# Substitutions in a minibinder against a Caulobacter transcriptional regulator

The target is a transcriptional regulator from an unclassified Caulobacter, or possibly one domain of it.

Target sequence: MPRRDDPGFDDDIVRFVVSDLRTVWALELLLLMKGAPDRVWTDVALTAELRANLGMVGEILKRLQTLGLAVCDGEGWAYRAANAELDALCARTEGAYRQKPFAMISLIGRGHDALRDLADAFRLKGKEP

Starting binder, 63 residues: QESYEERAERLFQRLASRFFRYNGLKPENGKYSFEEAAKKYPEYRKDFKEAAEVMMAEMEAAQ

This is the structural model for those sequences.
Amino acid sequence: MPRRDDPGFDDDIVRFVVSDLRTVWALELLLLMKGAPDRVWTDVALTAELRANLGMVGEILKRLQTLGLAVCDGEGWAYRAANAELDALCARTEGAYRQKPFAMISLIGRGHDALRDLADAFRLKGKEP
Amino acid sequence: QESYEERAERLFQRLASRFFRYNGLKPENGKYSFEEAAKKYPEYRKDFKEAAEVMMAEMEAAQ
């Protein structure tokens, strides 16, 4: 039974996807790499697989590295969780996403709306058409 | 050279495929059409549209 404004995700999962990953594209990139843990990917290959853009993929990869979820090993990028707690969080997040994908995407998008509203207020203060 | 509409449809196909596979549904002709998905599961039409819009907005913001 779905919840109207609370999809029932654990608080740490909510913080992870809204605050750490921040975009659905980052979640999708993470899970793509996690799903092929023995594969090393170039940013170009990841971009092609996701049908994304290279700039966005590059930014996401650096974010995942900072979070301790990806490593760059001279030949490319691979999933590597810095510790078992992070690895378990990714697995639980993957499970939650598979069970309620639209709720999770909506949750992430609502986080954008809050940030977008703040950015729009700032931009309107100094905006020129 | 993918138009905005073509990218939105591709993202929709990706989301529909994930959704239907998790629910044990098989794609017709190897892919899920938006029209067929919306007809078969009209209660998710808004969800599919909103999900694609979130991902397109994220891509545009990243430029």

All structures and binding outcomes here are computed predictions, not measurements.

## R10M, A57L and Q63D

Should R10M, A57L and Q63D be made, recognition of the target is predicted to continue essentially unaltered. In binder helix 1, Met10 still rests against target Arg51, shedding an unfavorable pairing of positive charges but also the hydrogen bonds to the target's Leu50 and Arg51 backbone. Binder Glu2 gains a salt bridge to target Arg51, and these effects may cancel. Binder positions 57 and 63 hardly engage the target. The starting design remains the current lead.

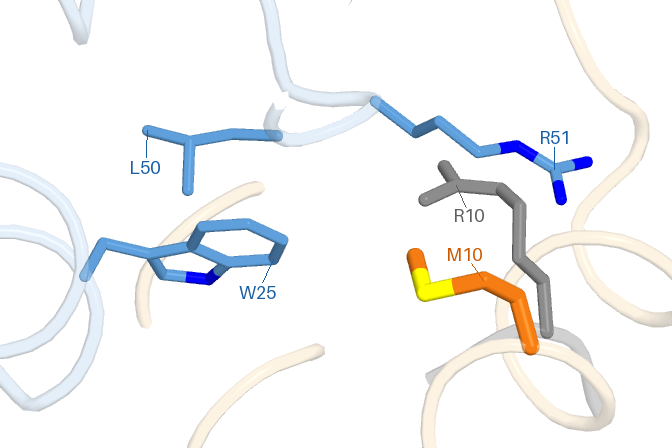
R10M near target Trp25, Leu50 and Arg51, with the old side chain gray, the new one orange and target residues blue. Here and below, any dashes link polar atoms that lie close in one sampled model; only those that persist from model to model count as bonds in the text.

## Y22D, A37F and D47E

Under Y22D, A37F and D47E, predicted binding is about the same. Binder Asp22 keeps the tyrosine's contact with target Arg98 and adds a salt bridge, perhaps compensating for the lost ring. Binder Glu47 meets target Phe102 as the aspartate did, and position 37 stays out of the interface. None of the three is retained.

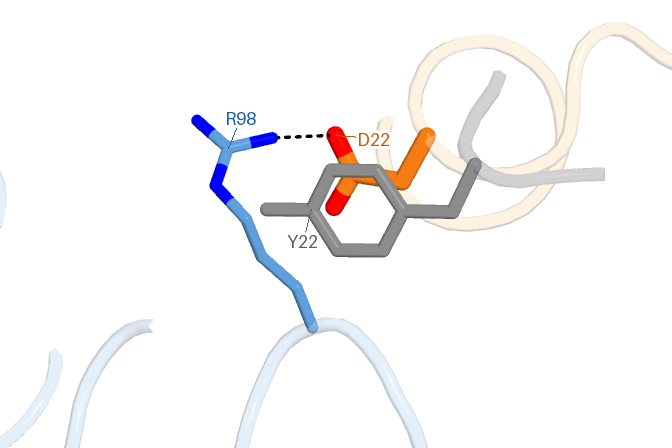
Y22D beside target Arg98.

## L11M and L15V

L11M with L15V likely favors complex formation, according to the prediction. Binder Met11 preserves the contact with target Trp25. Binder Leu15 only grazed target Ile105, whereas the shorter, branched Val15 sits against both Phe102 and Ile105. A better fit to this hydrophobic patch is plausible, although the two substitutions are not separated. This mutant becomes the current lead.

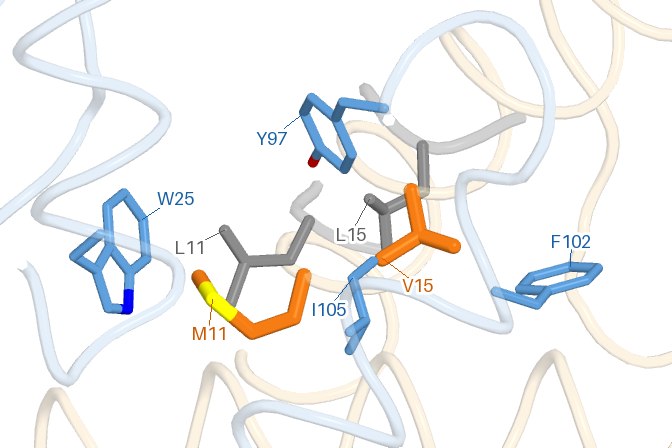
L15V and L11M with target Trp25, Tyr97, Phe102 and Ile105.

## R14Y and V54F

Should R14Y and V54F be made, recognition is expected to deteriorate sharply. Binder Arg14 forms a salt bridge with target Glu28 and hydrogen bonds to the target backbone at Glu49 and Leu50. Tyrosine replaces these with an uncharged hydrogen bond to Glu28, probably a poor exchange. In binder helix 4, Phe54 loses target Ile105, and Glu58 loses its hydrogen bond to target His112. The lead is unchanged.

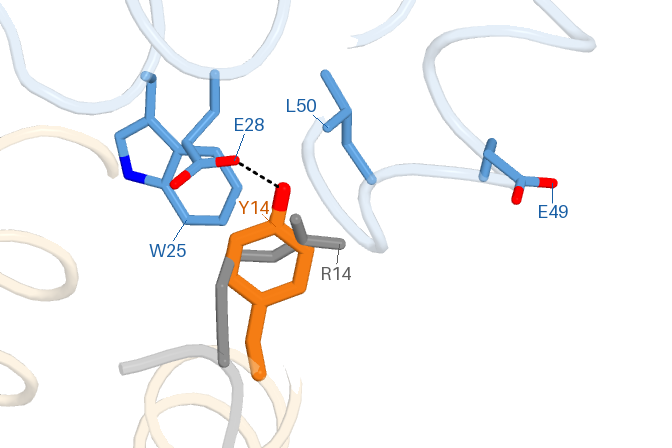
R14Y with target Trp25, Glu28, Glu49 and Leu50.

## R10Y, V54I and M55I

Under R10Y, V54I and M55I, modelled binding is better. Binder Tyr10 gives up a backbone hydrogen bond but lies against target Leu50 as well as Arg51, and both isoleucines keep their predecessors' partners. The binder also shifts: its Arg7 reaches target Arg51 and the Ala52 backbone, and its Met11 reaches target Glu28, while its Arg14 and Tyr44 release target Glu49 and Phe102, respectively. The gain may reflect this reseating. All three substitutions enter the current lead.

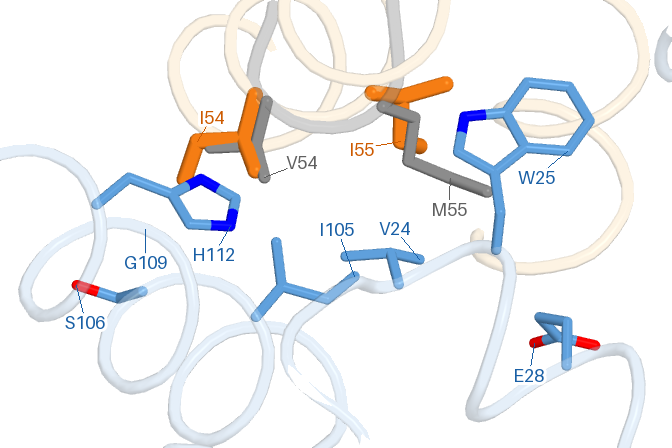
V54I and M55I with target residues including Val24, Trp25, Ile105 and Gly109.

## R7F, I54H and M59F

R7F, I54H and M59F together are predicted to strongly disfavor complex formation. In the lead, binder Ile54 lies against target Ile105 and Gly109, while binder Arg7 and Met59 both meet target Ala52. Rigid rings may fit these sites poorly, but the mutant cannot be placed reliably on the target, so its contacts offer no explanation. It is discarded.

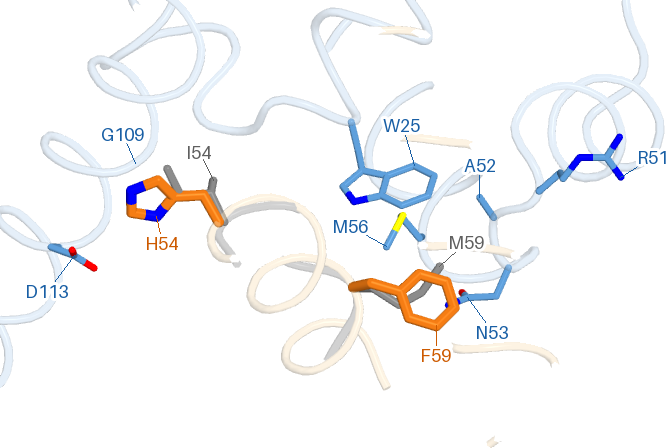
M59F and I54H with target residues including Trp25, Ala52, Met56 and Gly109.

## Q1G, Y10F and M11Q

With Q1G, Y10F and M11Q in place, predicted recognition deteriorates greatly. Binder Gln11 gains a hydrogen bond to the target's Leu50 backbone but leaves Glu28, and its polar amide may suit target Trp25 less well than methionine. Binder Phe10 loses target Leu50, and binder Arg7 disengages from target Arg51 and Ala52. The binder's first residue has no lasting contact either way. The lead stands.

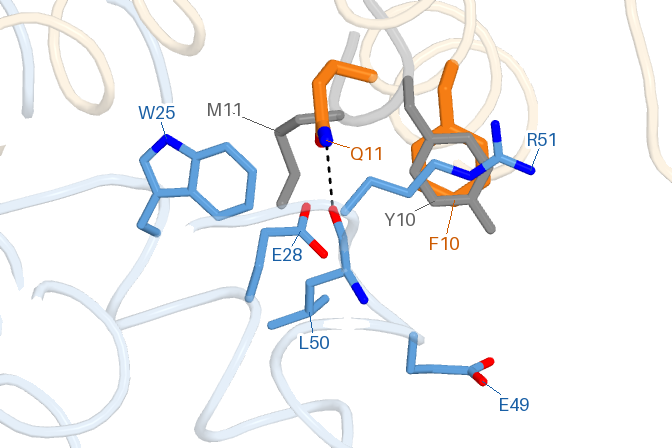
M11Q and Y10F with target Trp25, Glu28, Glu49, Leu50 and Arg51.

## E50Q, I54S and E58F

Under E50Q, I54S and E58F, computed binding is far worse. Binder Glu58 hydrogen-bonds to the backbone of target Val24 and Trp25, at the start of a helix, where exposed amide groups suit a carboxylate. Phenylalanine cannot make these bonds, and the backbone bond from binder Ile55 to target Trp25 also disappears. The binder's small Ser54 scarcely reaches target Ile105 and Gly109, though its Gln50 still bonds to target Ser106. None is kept.

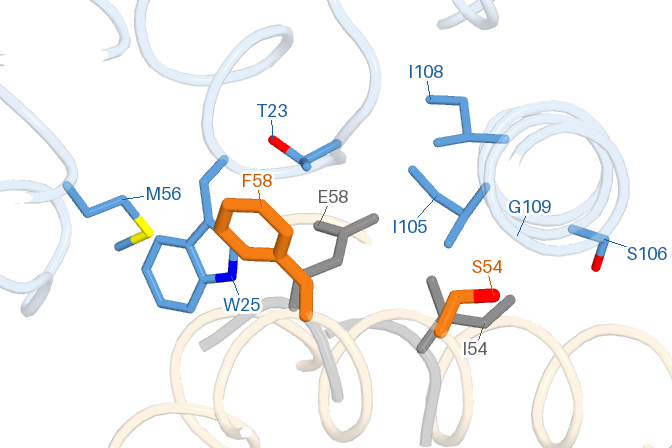
E58F and I54S with target residues including Thr23, Trp25, Ile105 and Gly109.

## F19Y, D47R and M59R

F19Y, D47R and M59R likely disfavor complex formation, by a large predicted margin. Binder Tyr19 and Arg47 keep the earlier contacts around target Phe102. Binder Arg59 exchanges target Ala52 for a hydrogen bond to the target's Arg51 backbone, and binder Arg7 loses both of those residues. A charge may be unwelcome between target Trp25 and Met56. The lead is unchanged.

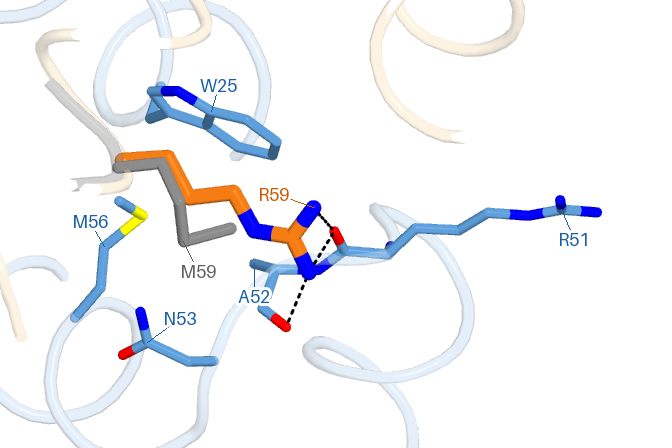
M59R with target Trp25, Arg51, Ala52, Asn53 and Met56.

## V15Y, E58P and M59Q

Should V15Y, E58P and M59Q be made, recognition is predicted to deteriorate severely. No dependable bound arrangement emerges, so any cause is conjecture. Proline removes the binder's Glu58 carboxylate and may distort helix 4, tyrosine may crowd target Phe102 and Ile105, and glutamine makes a hydrophobic contact position polar. The mutant is dropped.

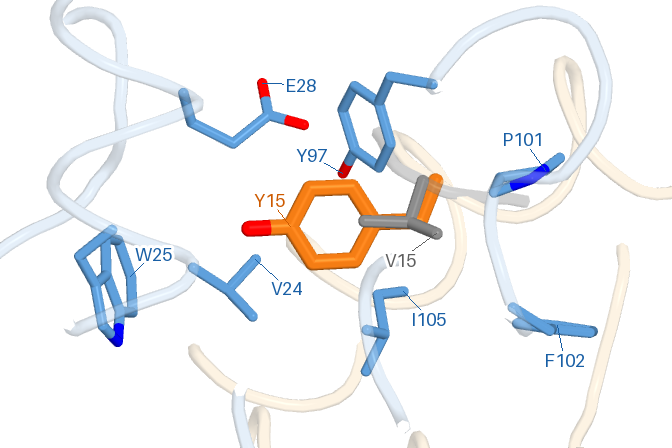
V15Y with target residues including Tyr97, Pro101, Phe102 and Ile105.

## R14H and I55V

Under R14H and I55V, predicted binding is much worse. Binder Val55 preserves the contacts with target Val24 and Trp25, but the shorter, mostly neutral binder His14 loses the salt bridge to target Glu28. Binder Val15 also parts from target Phe102. The mutant carrying R14Y lost the same bridge, making it the likelier cause, although neither mutant isolates it. The lead stands.

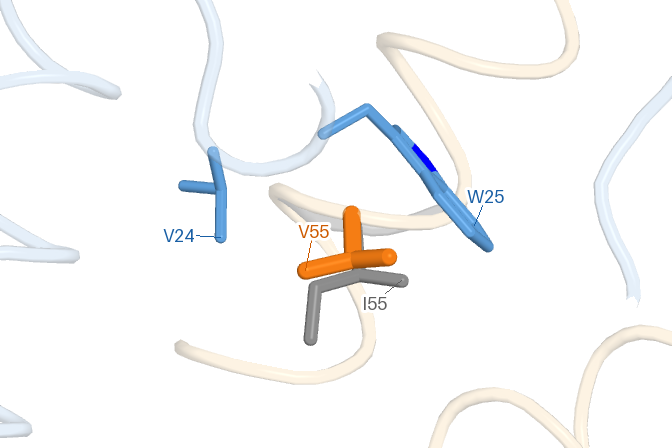
I55V beside target Val24 and Trp25.

## R7E, E50D and M59E

R7E, E50D and M59E are expected to disfavor complex formation markedly. Binder Glu7 loses the hydrogen bond to the target's Ala52 backbone and forms no salt bridge with neighboring Arg51. Binder Asp50 falls short of target Ser106. Binder Glu59 loses target Ala52 and, like Arg59 earlier, brings a probably unsuitable charge against target Trp25 and Met56. None is carried forward.

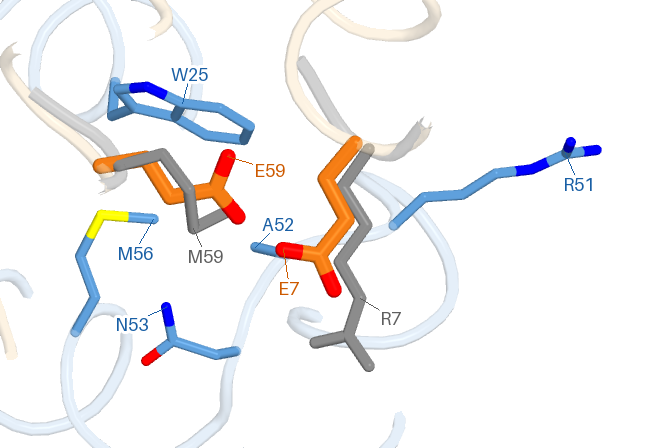
M59E and R7E with target Trp25, Arg51, Ala52, Asn53 and Met56.

## A8L, Y10R and E58K

If A8L, Y10R and E58K are introduced, modelled recognition deteriorates steeply. Binder Lys58 cannot accept hydrogen bonds from the target's Val24 and Trp25 backbone and touches only Thr23. Binder Arg10 again puts a positive charge near target Arg51, and binder Leu8 finds no stable partner. The binder shifts, losing its Arg7 contacts and the contact of its Met11 with target Glu28. The lead is retained.

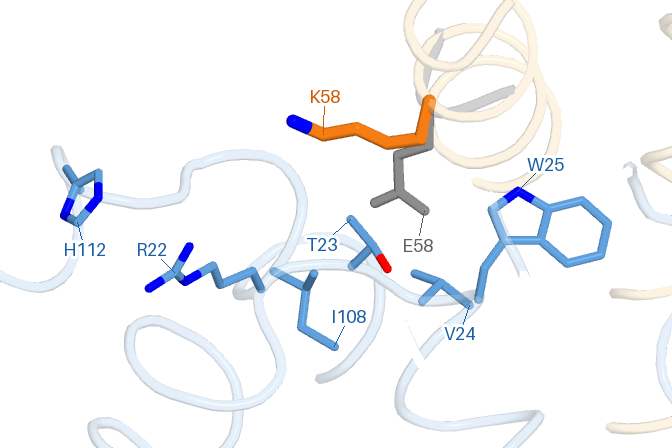
E58K with target residues including Thr23, Val24 and Trp25.

## E2V, R14L and V15R

Under E2V, R14L and V15R, binding is predicted to be far worse. Two salt bridges vanish, from binder Glu2 to target Arg51 and from binder Arg14 to target Glu28. Binder Arg15 touches Glu28 without restoring that bridge and abandons target Phe102 and Ile105. An arginine one position along thus appears to be no replacement for Arg14. The mutant is set aside.

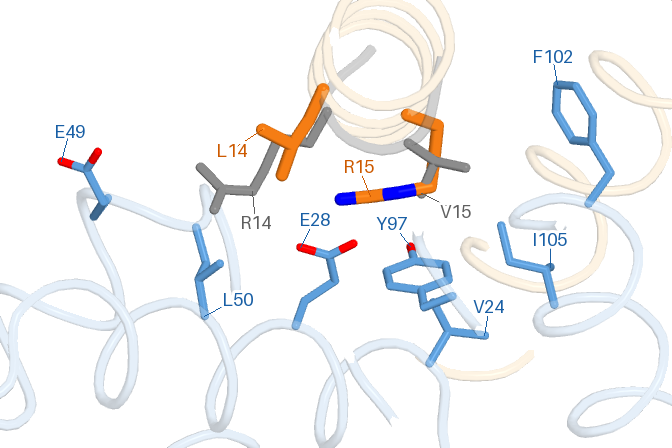
V15R and R14L with target residues including Glu28, Leu50, Phe102 and Ile105.

## R7Y, Y10R and R18Y

R7Y, Y10R and R18Y likely disfavor complex formation, and the computed loss is large. Binder Tyr18 touches target Arg98 but forfeits the arginine's salt bridge to target Glu28 and its contact with Tyr97. Binder Tyr7 moves from target Arg51 and Ala52 to Trp25, while binder Arg10 trades target Leu50 for a bond to the Arg51 backbone. Glu28 may need both of its arginine partners. The lead is unchanged.

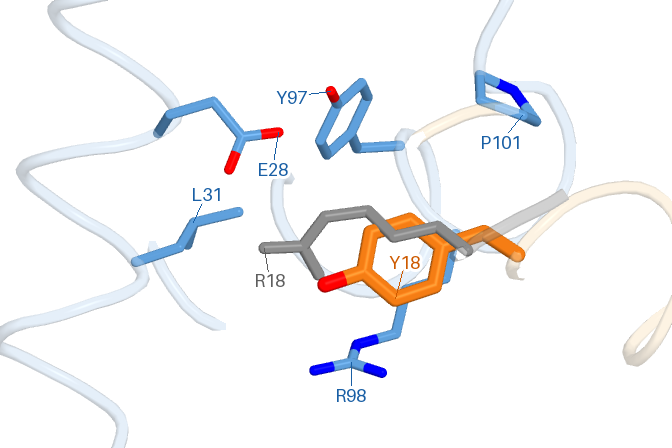
R18Y with target Glu28, Leu31, Tyr97, Arg98 and Pro101.

## M11L, V15F and Y22D

Should M11L, V15F and Y22D be made, recognition is expected to deteriorate greatly. Binder Phe15 adds contacts with target Tyr97 and Pro101, but binder Arg18 loses Tyr97, possibly through crowding. Binder Leu11 no longer reaches target Glu28, and binder Asp22 gives up target Gln99 for a salt bridge to Arg98. The ring's wider reach does not rescue this mutant, which is not kept.

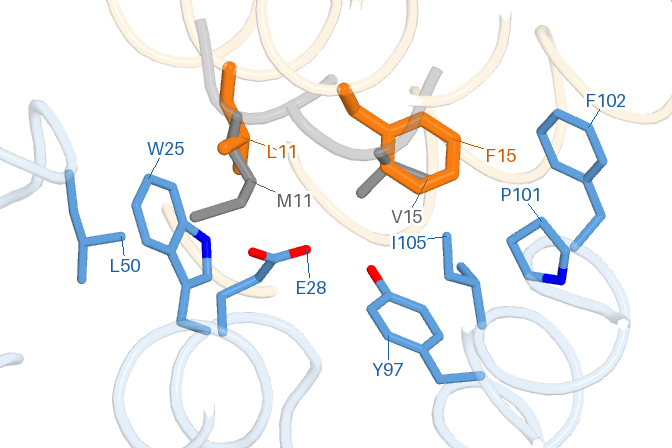
V15F and M11L with target residues including Trp25, Glu28, Tyr97 and Phe102.

## V15T, F19H and F48Y

Under V15T, F19H and F48Y, computed binding is much worse. Binder Thr15 exchanges target Phe102 for Tyr97, whereas binder His19 and Tyr48 keep the phenylalanines' partners. These modest contact changes do not explain so large a loss. All three substitutions add polarity around target Phe102, however, and burying polar groups may be costly. The lead stands.

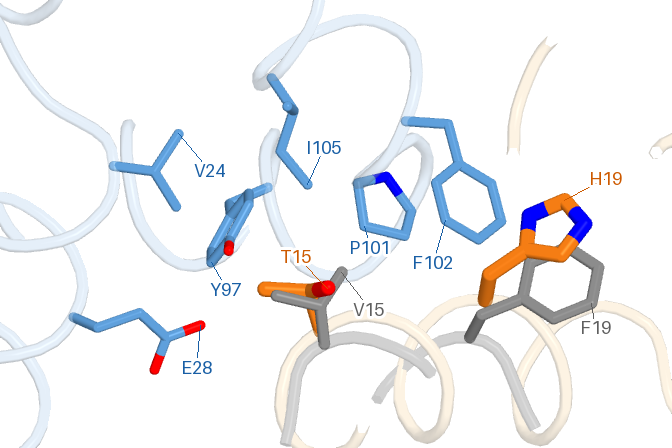
V15T and F19H with target residues including Tyr97, Pro101, Phe102 and Ile105.

## Y10M, F48K and E50W

Y10M, F48K and E50W are predicted to disfavor complex formation. Binder Met10 loses target Leu50, binder Lys48 leaves target Phe102, and binder Trp50 touches target Ser106 without a hydrogen bond. The binder's Phe12 and Tyr44 come into contact with Phe102, perhaps partly replacing the missing ring. None of the substitutions is retained.

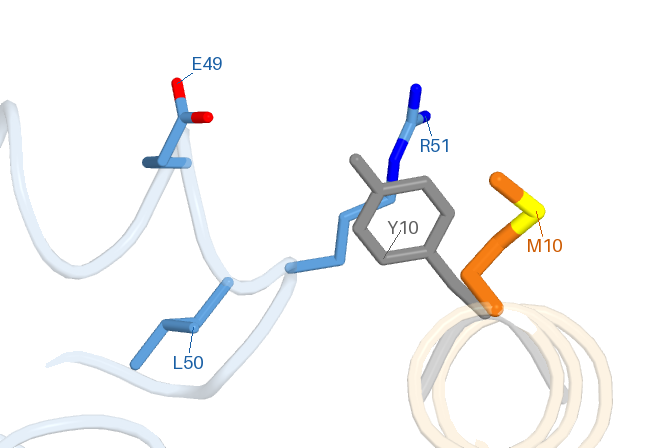
Y10M with target Glu49, Leu50 and Arg51.

## F20Y, Y32L and E50K

Should F20Y, Y32L and E50K be made, recognition is predicted to improve. Binder Lys50 replaces the hydrogen bond to target Ser106 with a salt bridge to target Asp113, while binder Phe19 loses target Pro101. Binder positions 20 and 32 have no persistent target contact, so the new charge pair is the likeliest explanation, though indirect effects remain possible. This mutant becomes the current lead.

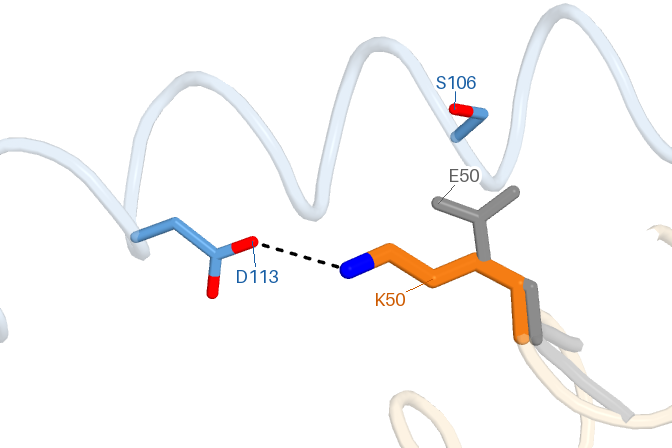
E50K with target Ser106 and Asp113.

## Final design

The best design carries R10Y, L11M, L15V, F20Y, Y32L, E50K, V54I and M55I. Its predicted binding is far better than that of the starting binder, and its interface is modelled with confidence.

Final sequence: QESYEERAEYMFQRVASRFYRYNGLKPENGKLSFEEAAKKYPEYRKDFKKAAEIIMAEMEAAQ

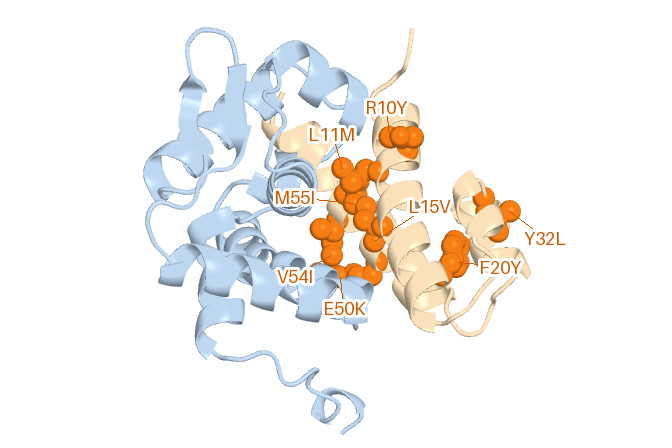
The final complex, with the target pale blue, the binder pale orange and side chains that differ from the start as orange spheres.

## What the predictions favor

Every mutant combines substitutions, so preferences at single positions are inferred. The predictions favor nonpolar cover for two target patches. Around target Trp25, the binder uses Met11, Ile55 and Met59. Around target Phe102 and Ile105, it uses compact Val15 and Ala51, aromatic Phe19 and Phe48, and branched Ile54.

The favored polar residues have specific partners. Binder Arg14 and Arg18 both pair with target Glu28, binder Glu58 accepts hydrogen bonds from the target's Val24 and Trp25 backbone, and binder Lys50 pairs with target Asp113. Binder Glu2, Arg7 and Tyr10 hold the target segment from Leu50 to Ala52.

The binder changes to avoid are those that accompany poorer predicted binding: replacing Arg7, Arg14, Arg18 or Glu58, placing a charge at 59, adding polarity at 11, 19 or 48, and putting either a ring or a polar side chain at 15 or 54.